The target is mercuric reductase from Pseudomonadota, possibly a single domain of it: MKTTTFKIEGMNCDACANTIRKLVEKEPGVRMAEVSFDERSARVLYDPQSIEEERLVDTIQKPGFRVVARG

The starting antibody Fv, numbered sequentially along its heavy (H:) and light (L:) chains, is: VH: EVQLVESGGGLVQPGGSLKLSCAASGFTSNSKLMNWVRQAPGKGLEWVARIVLFLGLPDTYYADSVKDRFTISRDDSKNTAYLQMNNLKTEDTAVYYCARGDVGRGIPFEYWGQGTLVTVSS VL: QTVVTQEPSLTVSPGGTVTLTCGSSTGAVTTNDNANWVQQKPGQAPRGLIGSTNKKASGTPARFSGSLLGGKAALTLSGVQPEDEAEYYCLLEVSDLWVFGGGTKLTVL

All structures and binding effects described here come from computation, not from experiment.

## Round 1

Q: How does H:Gly106Ile, in CDR-H3, compare with the starting design, the first incumbent?

A: It is predicted to be strongly deleterious. The glycine backbone hydrogen-bonds to target Asp38, whereas the variant cannot be placed reliably on the target. A bulky, β-branched side chain probably hinders the loop's close approach.

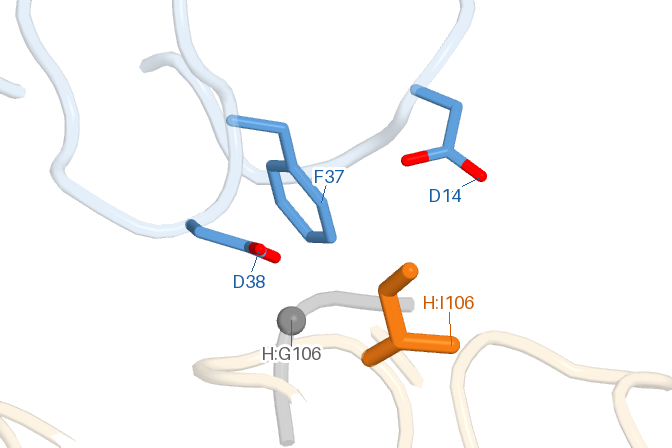
H:Gly106Ile near target Asp14, Phe37 and Asp38, with the old side chain gray, the new one orange and target residues blue. Only one of the repeated predictions is pictured each time, with dashes for its possible hydrogen bonds; only those that persist from model to model count as bonds in the text.

## Round 2

Q: What follows from H:Leu55Asp/H:Asp102His, in CDR-H2 and CDR-H3?

A: The pair badly underperforms in silico. H:Leu55 lies against target Met32, Ala33, Glu34 and Arg43, with a backbone hydrogen bond to Glu34, while H:Asp102 only grazes target Asp38. No dependable complex emerges. Placing an acid beside Glu34 in place of nonpolar packing is a plausible cause, although neither mutation is tested alone.

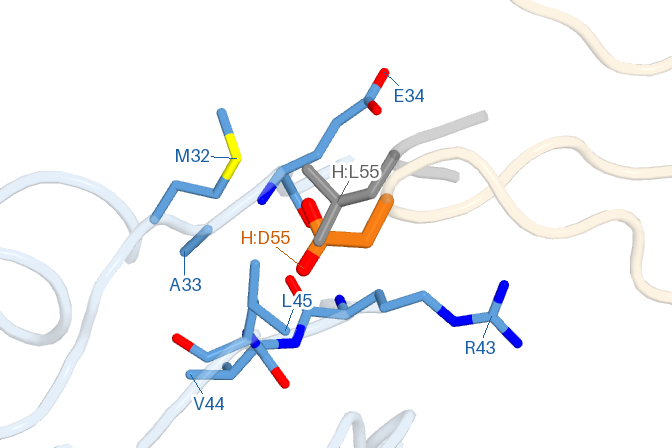
H:Leu55Asp overlaid on the incumbent's pose, near target Met32, Ala33, Glu34 and Arg43.

## Round 3

Q: How does H:Leu33Ile/H:Arg105Gly, in CDR-H1 and CDR-H3, fare?

A: It is expected to reduce affinity sharply. In the incumbent, H:Leu33 rests on target Glu39 and the H:Arg105 backbone hydrogen-bonds to target Asp38. The variant's binding mode is uncertain. Glycine may loosen the loop, or isoleucine may fit poorly, and the effects cannot be separated.

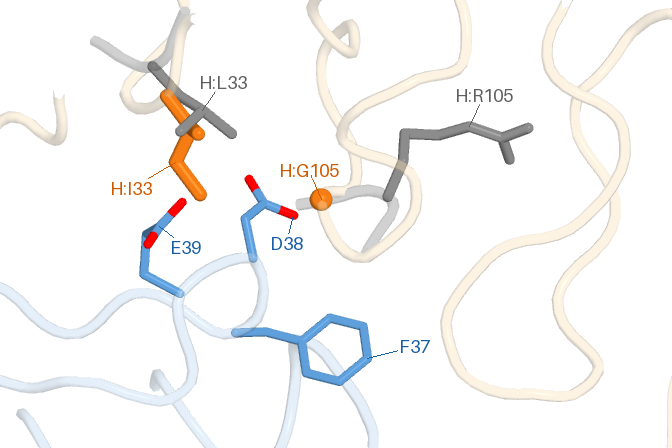
H:Leu33Ile/H:Arg105Gly overlaid on the incumbent's pose, beside target Phe37, Asp38 and Glu39.

## Round 4

Q: What is the effect of H:Gly106Leu/L:Asp96Gly, in CDR-H3 and CDR-L3?

A: The combination is predicted to be severely damaging. It adds bulk where the heavy-chain backbone meets target Asp38 and removes the light-chain carboxylate that pairs with target Lys7. Either could be costly, and the model gives no trustworthy arrangement to inspect.

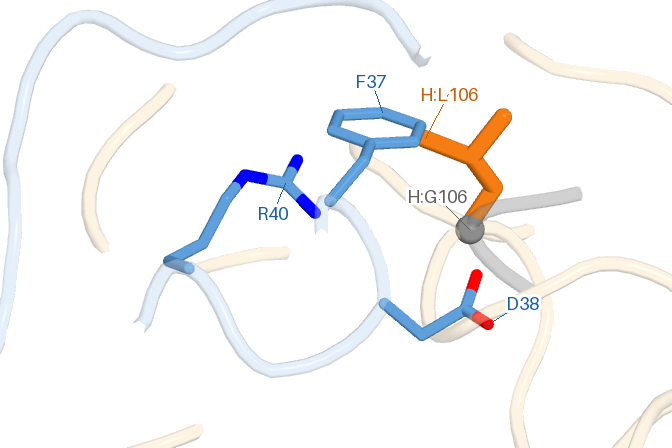
H:Gly106Leu superimposed on the incumbent's pose, with target Phe37, Asp38 and Arg40.

## Round 5

Q: What does H:Gly106Glu do on its own?

A: A large loss of affinity is expected. The variant has no convincing pose, but the mutation puts a long acidic side chain where glycine hydrogen-bonds to target Asp38. Since isoleucine also fails here, crowding is the likely shared problem, perhaps compounded by repulsion.

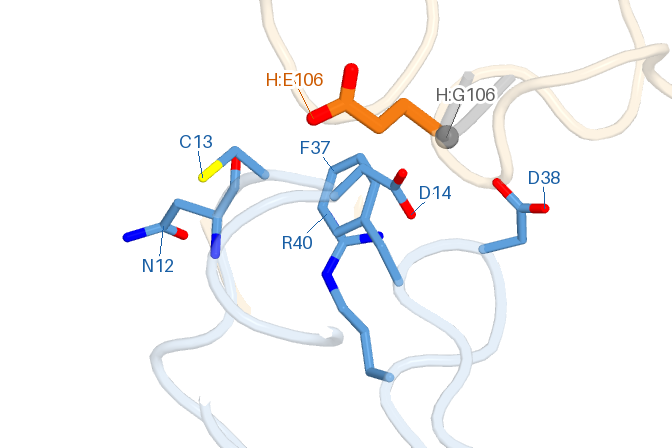
H:Gly106Glu overlaid on the incumbent's pose, near target Asp14, Phe37, Asp38 and Arg40.

## Round 6

Q: How does CDR-H2 respond to H:Leu55Tyr?

A: The mutation is predicted to be deleterious. Leucine fits against the target strands carrying Met32 to Glu34 and Arg43, while tyrosine's contacts cannot be assigned with confidence. Its larger, rigid ring may not suit a surface that accommodates a compact aliphatic group.

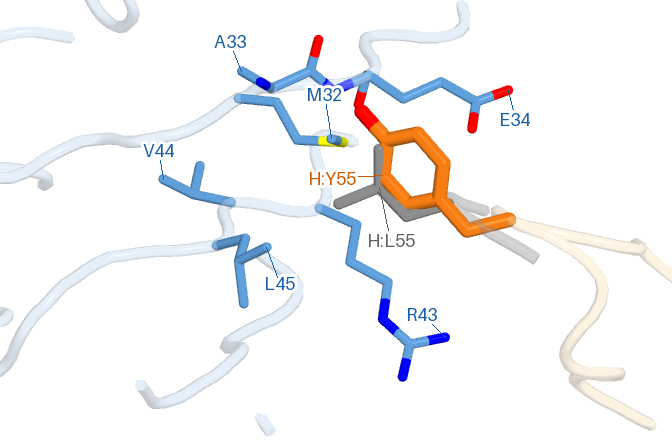
H:Leu55Tyr beside target Met32 to Glu34 and Arg43 to Leu45.

## Round 7

Q: Where does H:Leu55Lys/L:Asn34Ser, in CDR-H2 and CDR-L1, stand against the incumbent?

A: It underperforms in silico by a wide margin. Lysine brings charge into the leucine's packing site near target Arg43, and serine shortens a side chain that touches and hydrogen-bonds to target Arg40. With no reliable structure for the variant, both remain suspects.

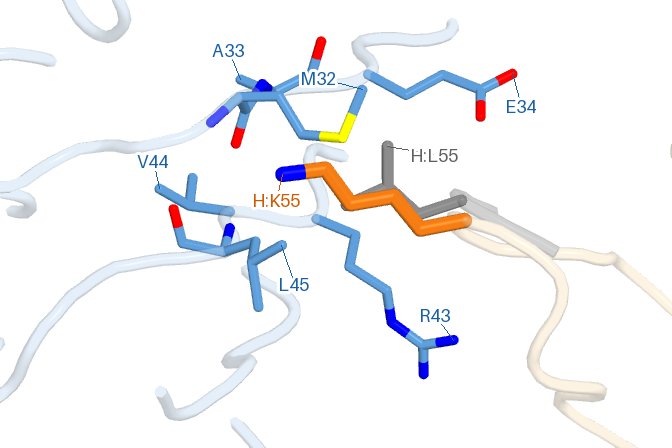
H:Leu55Lys superimposed on the incumbent's pose, near target Met32, Glu34 and Arg43.

## Round 8

Q: What happens with H:Arg50Asn/H:Leu57Lys, both in CDR-H2?

A: Together they are predicted to be highly deleterious. H:Arg50 forms a salt bridge with target Glu39, despite lying near the like-charged target Lys7, and the H:Leu57 backbone hydrogen-bonds to target Arg43. The variant's placement is unresolved. Losing the bridge and adding positive charge near Arg43 could each contribute.

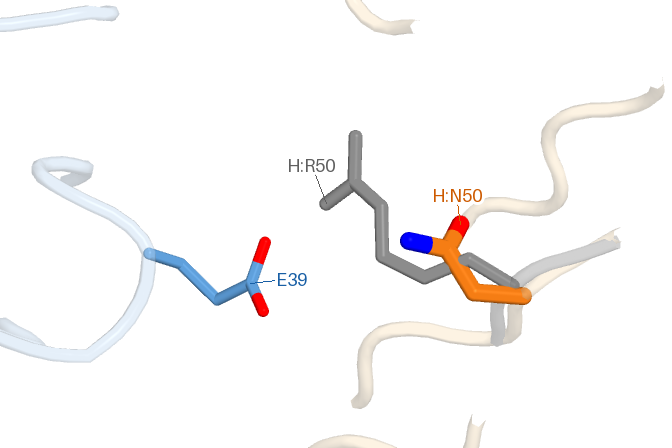
H:Arg50Asn overlaid on the incumbent's pose, next to target Glu39.

## Round 9

Q: How do the adjacent CDR-H3 mutations H:Val103Asn/H:Gly104Lys perform?

A: They are expected to reduce affinity greatly. H:Val103 scarcely reaches target Asp38, but H:Gly104 engages it through a backbone hydrogen bond. The model finds no credible complex for the pair. Losing glycine may disturb the loop's shape, though this round does not isolate that effect.

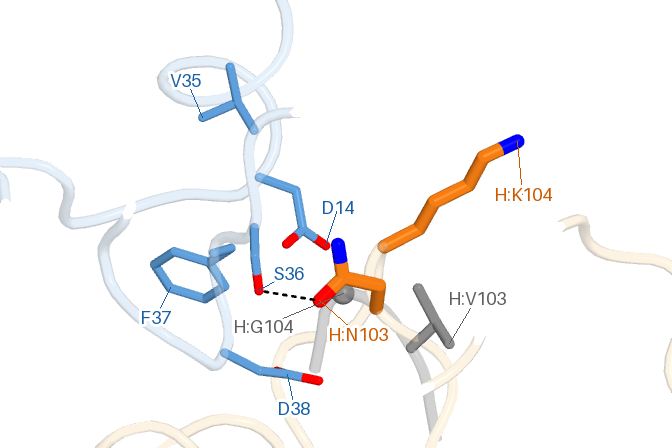
H:Val103Asn/H:Gly104Lys near target Asp14 and Val35 to Asp38.

## Round 10

Q: What comes of H:Phe54Met, in CDR-H2?

A: It is predicted to be strongly beneficial, and the variant becomes the incumbent. Phenylalanine contacts target Thr5, Glu34, Ser36, Glu39, Ser41 and Arg43. Methionine retains the packing against Glu34, Ser41 and Arg43, along with the backbone hydrogen bond to Arg43, and neighbouring H:Leu55 now reaches target Val44.

The flexible side chain may let the loop settle more comfortably onto the strands. Touching more residues does not necessarily mean fitting better.

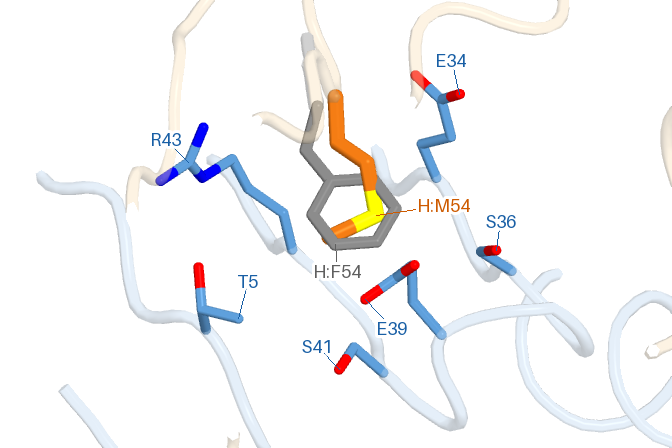
H:Phe54Met among target Thr5, Glu34, Ser36, Glu39, Ser41 and Arg43.

## Round 11

Q: With H:Met54 in place, what does H:Gly104Asn do?

A: This mutation is predicted to be very damaging. The modelled antibody adopts a different pose. Where glycine bonds to target Asp38, asparagine instead hydrogen-bonds to target Glu27 and the backbones of Pro28, Ser50 and Glu52, and leans on Ile51. These contacts belong to another site, suggesting that the original fit depends on glycine.

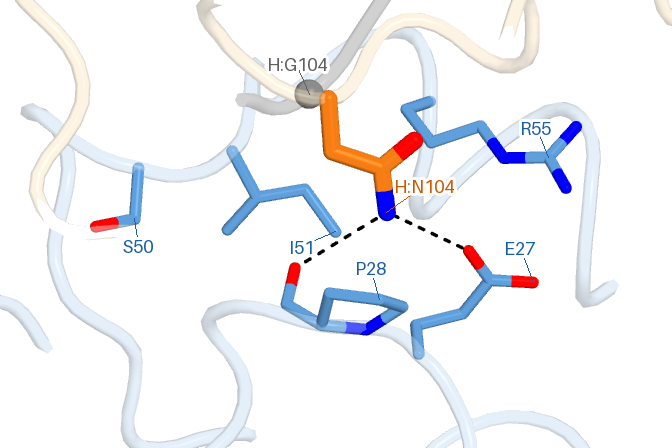
H:Gly104Asn with the incumbent overlaid on the new pose, near target Glu27, Pro28, Ser50 and Ile51.

## Round 12

Q: How does H:Leu33Arg/L:Glu93Lys, in CDR-H1 and CDR-L3, compare?

A: It outperforms the incumbent in silico and replaces it. H:Arg33 keeps leucine's contact with target Glu39 and adds a salt bridge to Glu34, a hydrogen bond to Ser36 and packing against Asp38. L:Lys93 gives up glutamate's bridge to target Lys7 but turns a like-charge encounter with Glu39 into a salt bridge.

Elsewhere, H:Arg50 is no longer close to Lys7 or packed against Glu39, L:Asn34 loses its packing with target Arg40, and L:Asp96 comes near the like-charged Glu39. Positive charge plausibly suits this acidic patch, but neither mutation can claim the gain alone.

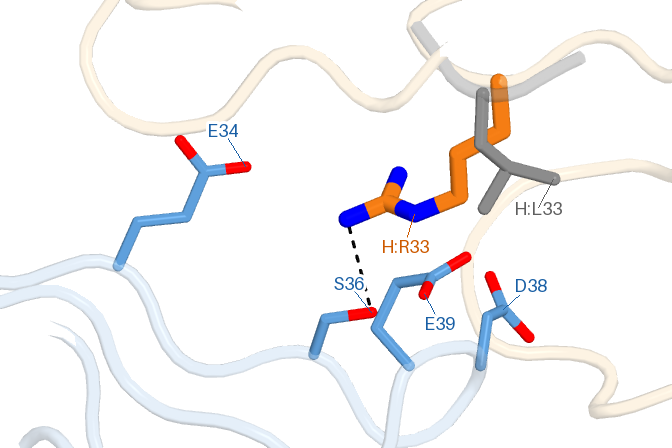
H:Leu33Arg beside target Glu34, Ser36, Asp38 and Glu39.

## Round 13

Q: What results from H:Gly106Glu/L:Ser52Met, in CDR-H3 and CDR-L2?

A: The pair is expected to reduce affinity. H:Glu106 trades the backbone hydrogen bond to target Asp38 for a like-charge approach, and H:Gly104 loses its own bond to that residue. L:Met52 contacts target Phe37 in place of serine's hydrogen bond to target Arg40.

H:Arg33 switches its salt bridge from target Glu34 to Asp38, and L:Thr31 and L:Asn34 gain hydrogen bonds, apparently without making up the losses.

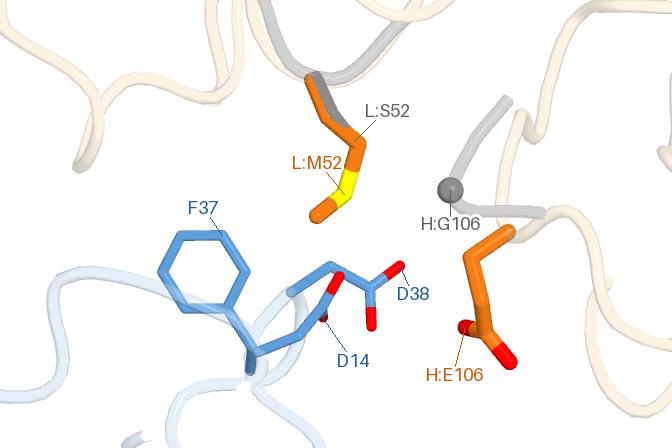
H:Gly106Glu/L:Ser52Met with the incumbent overlaid on the new pose, near target Asp14, Phe37 and Asp38.

## Round 14

Q: What is the outcome of H:Arg33Leu/H:Asp102Leu, in CDR-H1 and CDR-H3?

A: It is predicted to be advantageous, and both mutations are carried forward. The restored H:Leu33 gives up arginine's bonds to target Glu34 and Ser36 and only brushes Asp38 and Glu39. H:Leu102, like the aspartate before it, hardly meets target Asp38. H:Arg50 again rests on Glu39, close to target Lys7.

The contacts do not readily explain the gain. Removing an acid near Asp38 might help, but that change is not isolated.

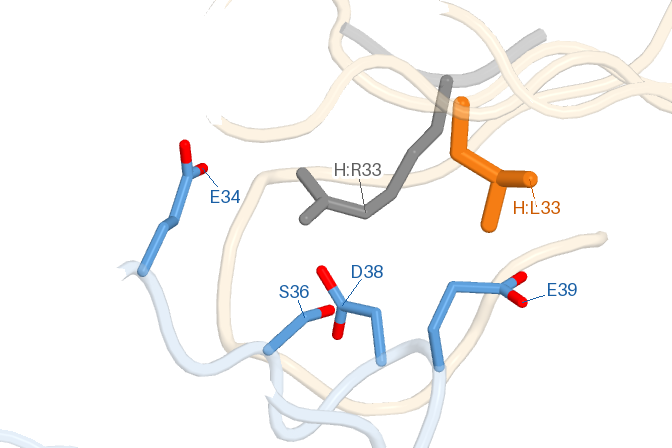
H:Arg33Leu near target Glu34, Ser36, Asp38 and Glu39.

## Round 15

Q: How does H:Leu57Phe/L:Ser52Gly, in CDR-H2 and CDR-L2, fare?

A: The variant underperforms in silico. H:Phe57 preserves the backbone hydrogen bond to target Arg43 without adding contacts, while L:Gly52 loses serine's hydrogen bond to target Arg40. The missing hydroxyl is the more visible explanation, although a cost from phenylalanine cannot be excluded.

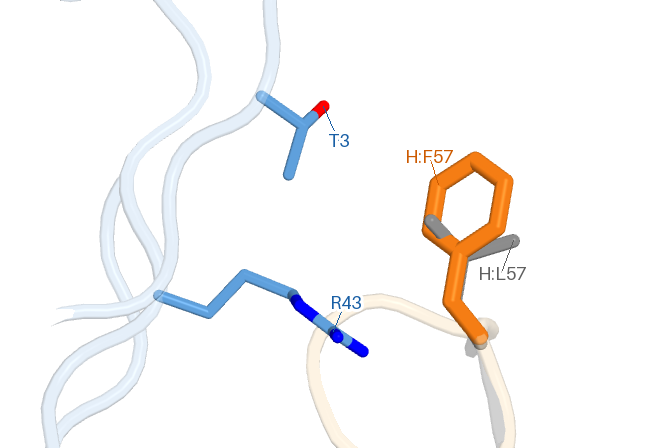
H:Leu57Phe beside target Thr3 and Arg43.

## Round 16

Q: What does H:Lys32Asp/H:Met54Lys, in CDR-H1 and CDR-H2, bring?

A: A steep fall in affinity is predicted. Aspartate reverses a charge that pairs with target Glu34. Lysine replaces a methionine that by now nestles against target Glu34, Val35, Ser36, Ala42 and Arg43. No pose is well supported, so repulsion and partial burial of a charge are only possible explanations.

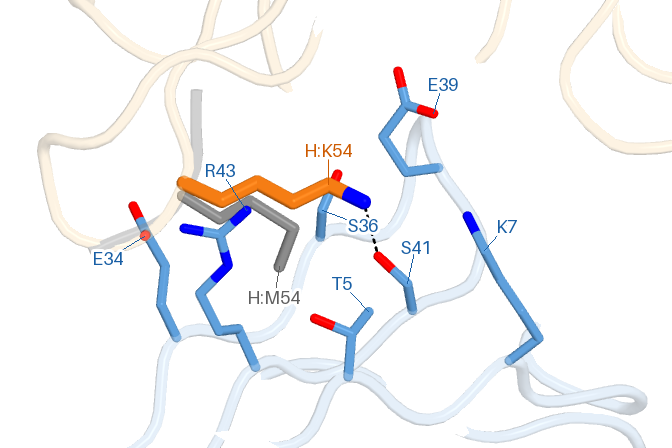
H:Met54Lys among target Lys7, Glu34, Ser36, Glu39 and Arg43.

## Round 17

Q: How does H:Gly106Leu behave as a single mutation?

A: It is predicted to be strongly deleterious. Leucine gains packing against target Asp14, Phe37 and Asp38, but the backbone hydrogen bonds from heavy-chain positions 104, 105 and 106 to Asp38 all disappear. New hydrogen bonds from L:Thr31 and L:Asn34 do not rescue the design. As with isoleucine and glutamate, a side chain here seems to keep the loop from closing around the carboxylate.

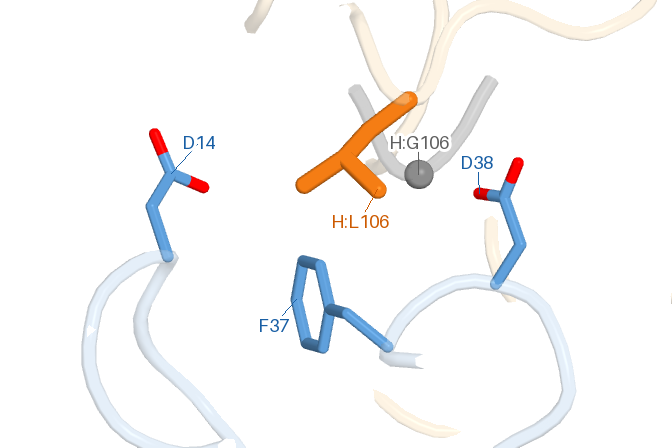
H:Gly106Leu against target Asp14, Phe37 and Asp38.

## Round 18

Q: What is the effect of H:Leu55Gln/L:Asn32Arg, in CDR-H2 and CDR-L1?

A: The combination greatly underperforms in silico. H:Leu55 covers target Met32 to Glu34, Arg43 and Val44, and L:Asn32 touches target Glu9. The variant cannot be positioned with any certainty. A polar replacement for leucine may be costly, in keeping with the other variants at that position, but arginine could also contribute.

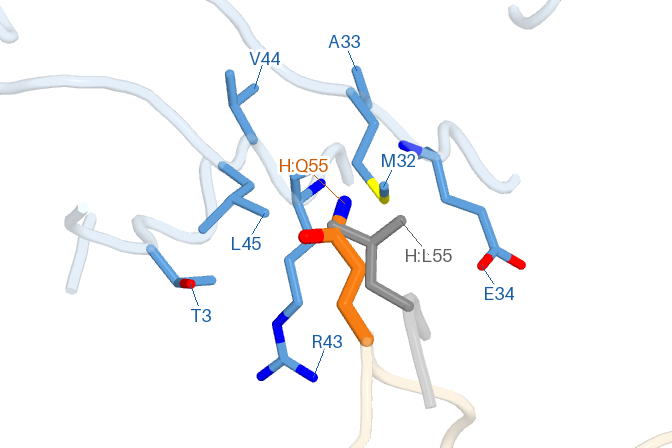
H:Leu55Gln overlaid on the incumbent's pose, near target Met32, Glu34, Arg43 and Val44.

## The final design and what the target favors

The best design is the incumbent from round 14. It carries H:Phe54Met/H:Asp102Leu/L:Glu93Lys, far outperforms the start in silico and has a confidently modelled interface.

Its sequence is: VH: EVQLVESGGGLVQPGGSLKLSCAASGFTSNSKLMNWVRQAPGKGLEWVARIVLMLGLPDTYYADSVKDRFTISRDDSKNTAYLQMNNLKTEDTAVYYCARGLVGRGIPFEYWGQGTLVTVSS VL: QTVVTQEPSLTVSPGGTVTLTCGSSTGAVTTNDNANWVQQKPGQAPRGLIGSTNKKASGTPARFSGSLLGGKAALTLSGVQPEDEAEYYCLLKVSDLWVFGGGTKLTVL

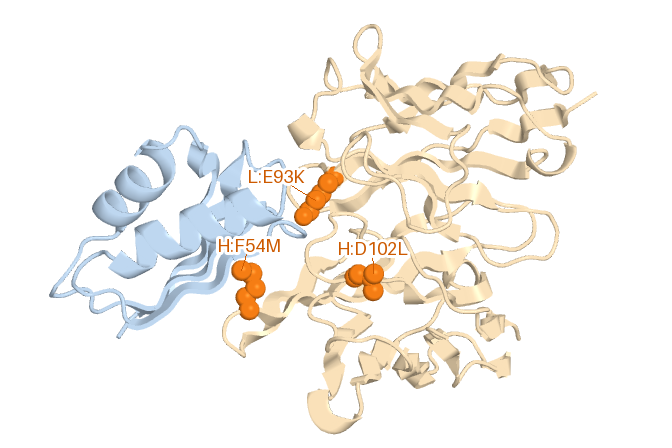
The final complex, with the target pale blue, the binder pale orange and side chains that differ from the start shown as orange spheres.

The predictions favor a CDR-H3 that holds target Asp38 through the backbone of H:Gly104, H:Arg105 and H:Gly106, with both glycines kept. Against the target's strands they favor nonpolar, nonaromatic side chains in CDR-H2: flexible H:Met54, the only gain traced to a single mutation, and aliphatic H:Leu55.

Around this core, the favored design matches charges. H:Lys32 pairs with target Glu34, H:Arg50 and L:Lys93 with Glu39, H:Asp59 with Arg43, and L:Asp96 with Lys7, while the small, polar L:Ser52 hydrogen-bonds to Arg40. Support for these comes from modelled contacts and, for most, paired mutations, so their individual worth is less certain. Leucine serves at heavy-chain positions 33 and 102 despite little contact.

The predictions argue against replacing either of those glycines, against charged, polar or aromatic substitutes for H:Leu55, and against gaining side-chain contacts at the expense of the backbone hydrogen bonds to target Asp38.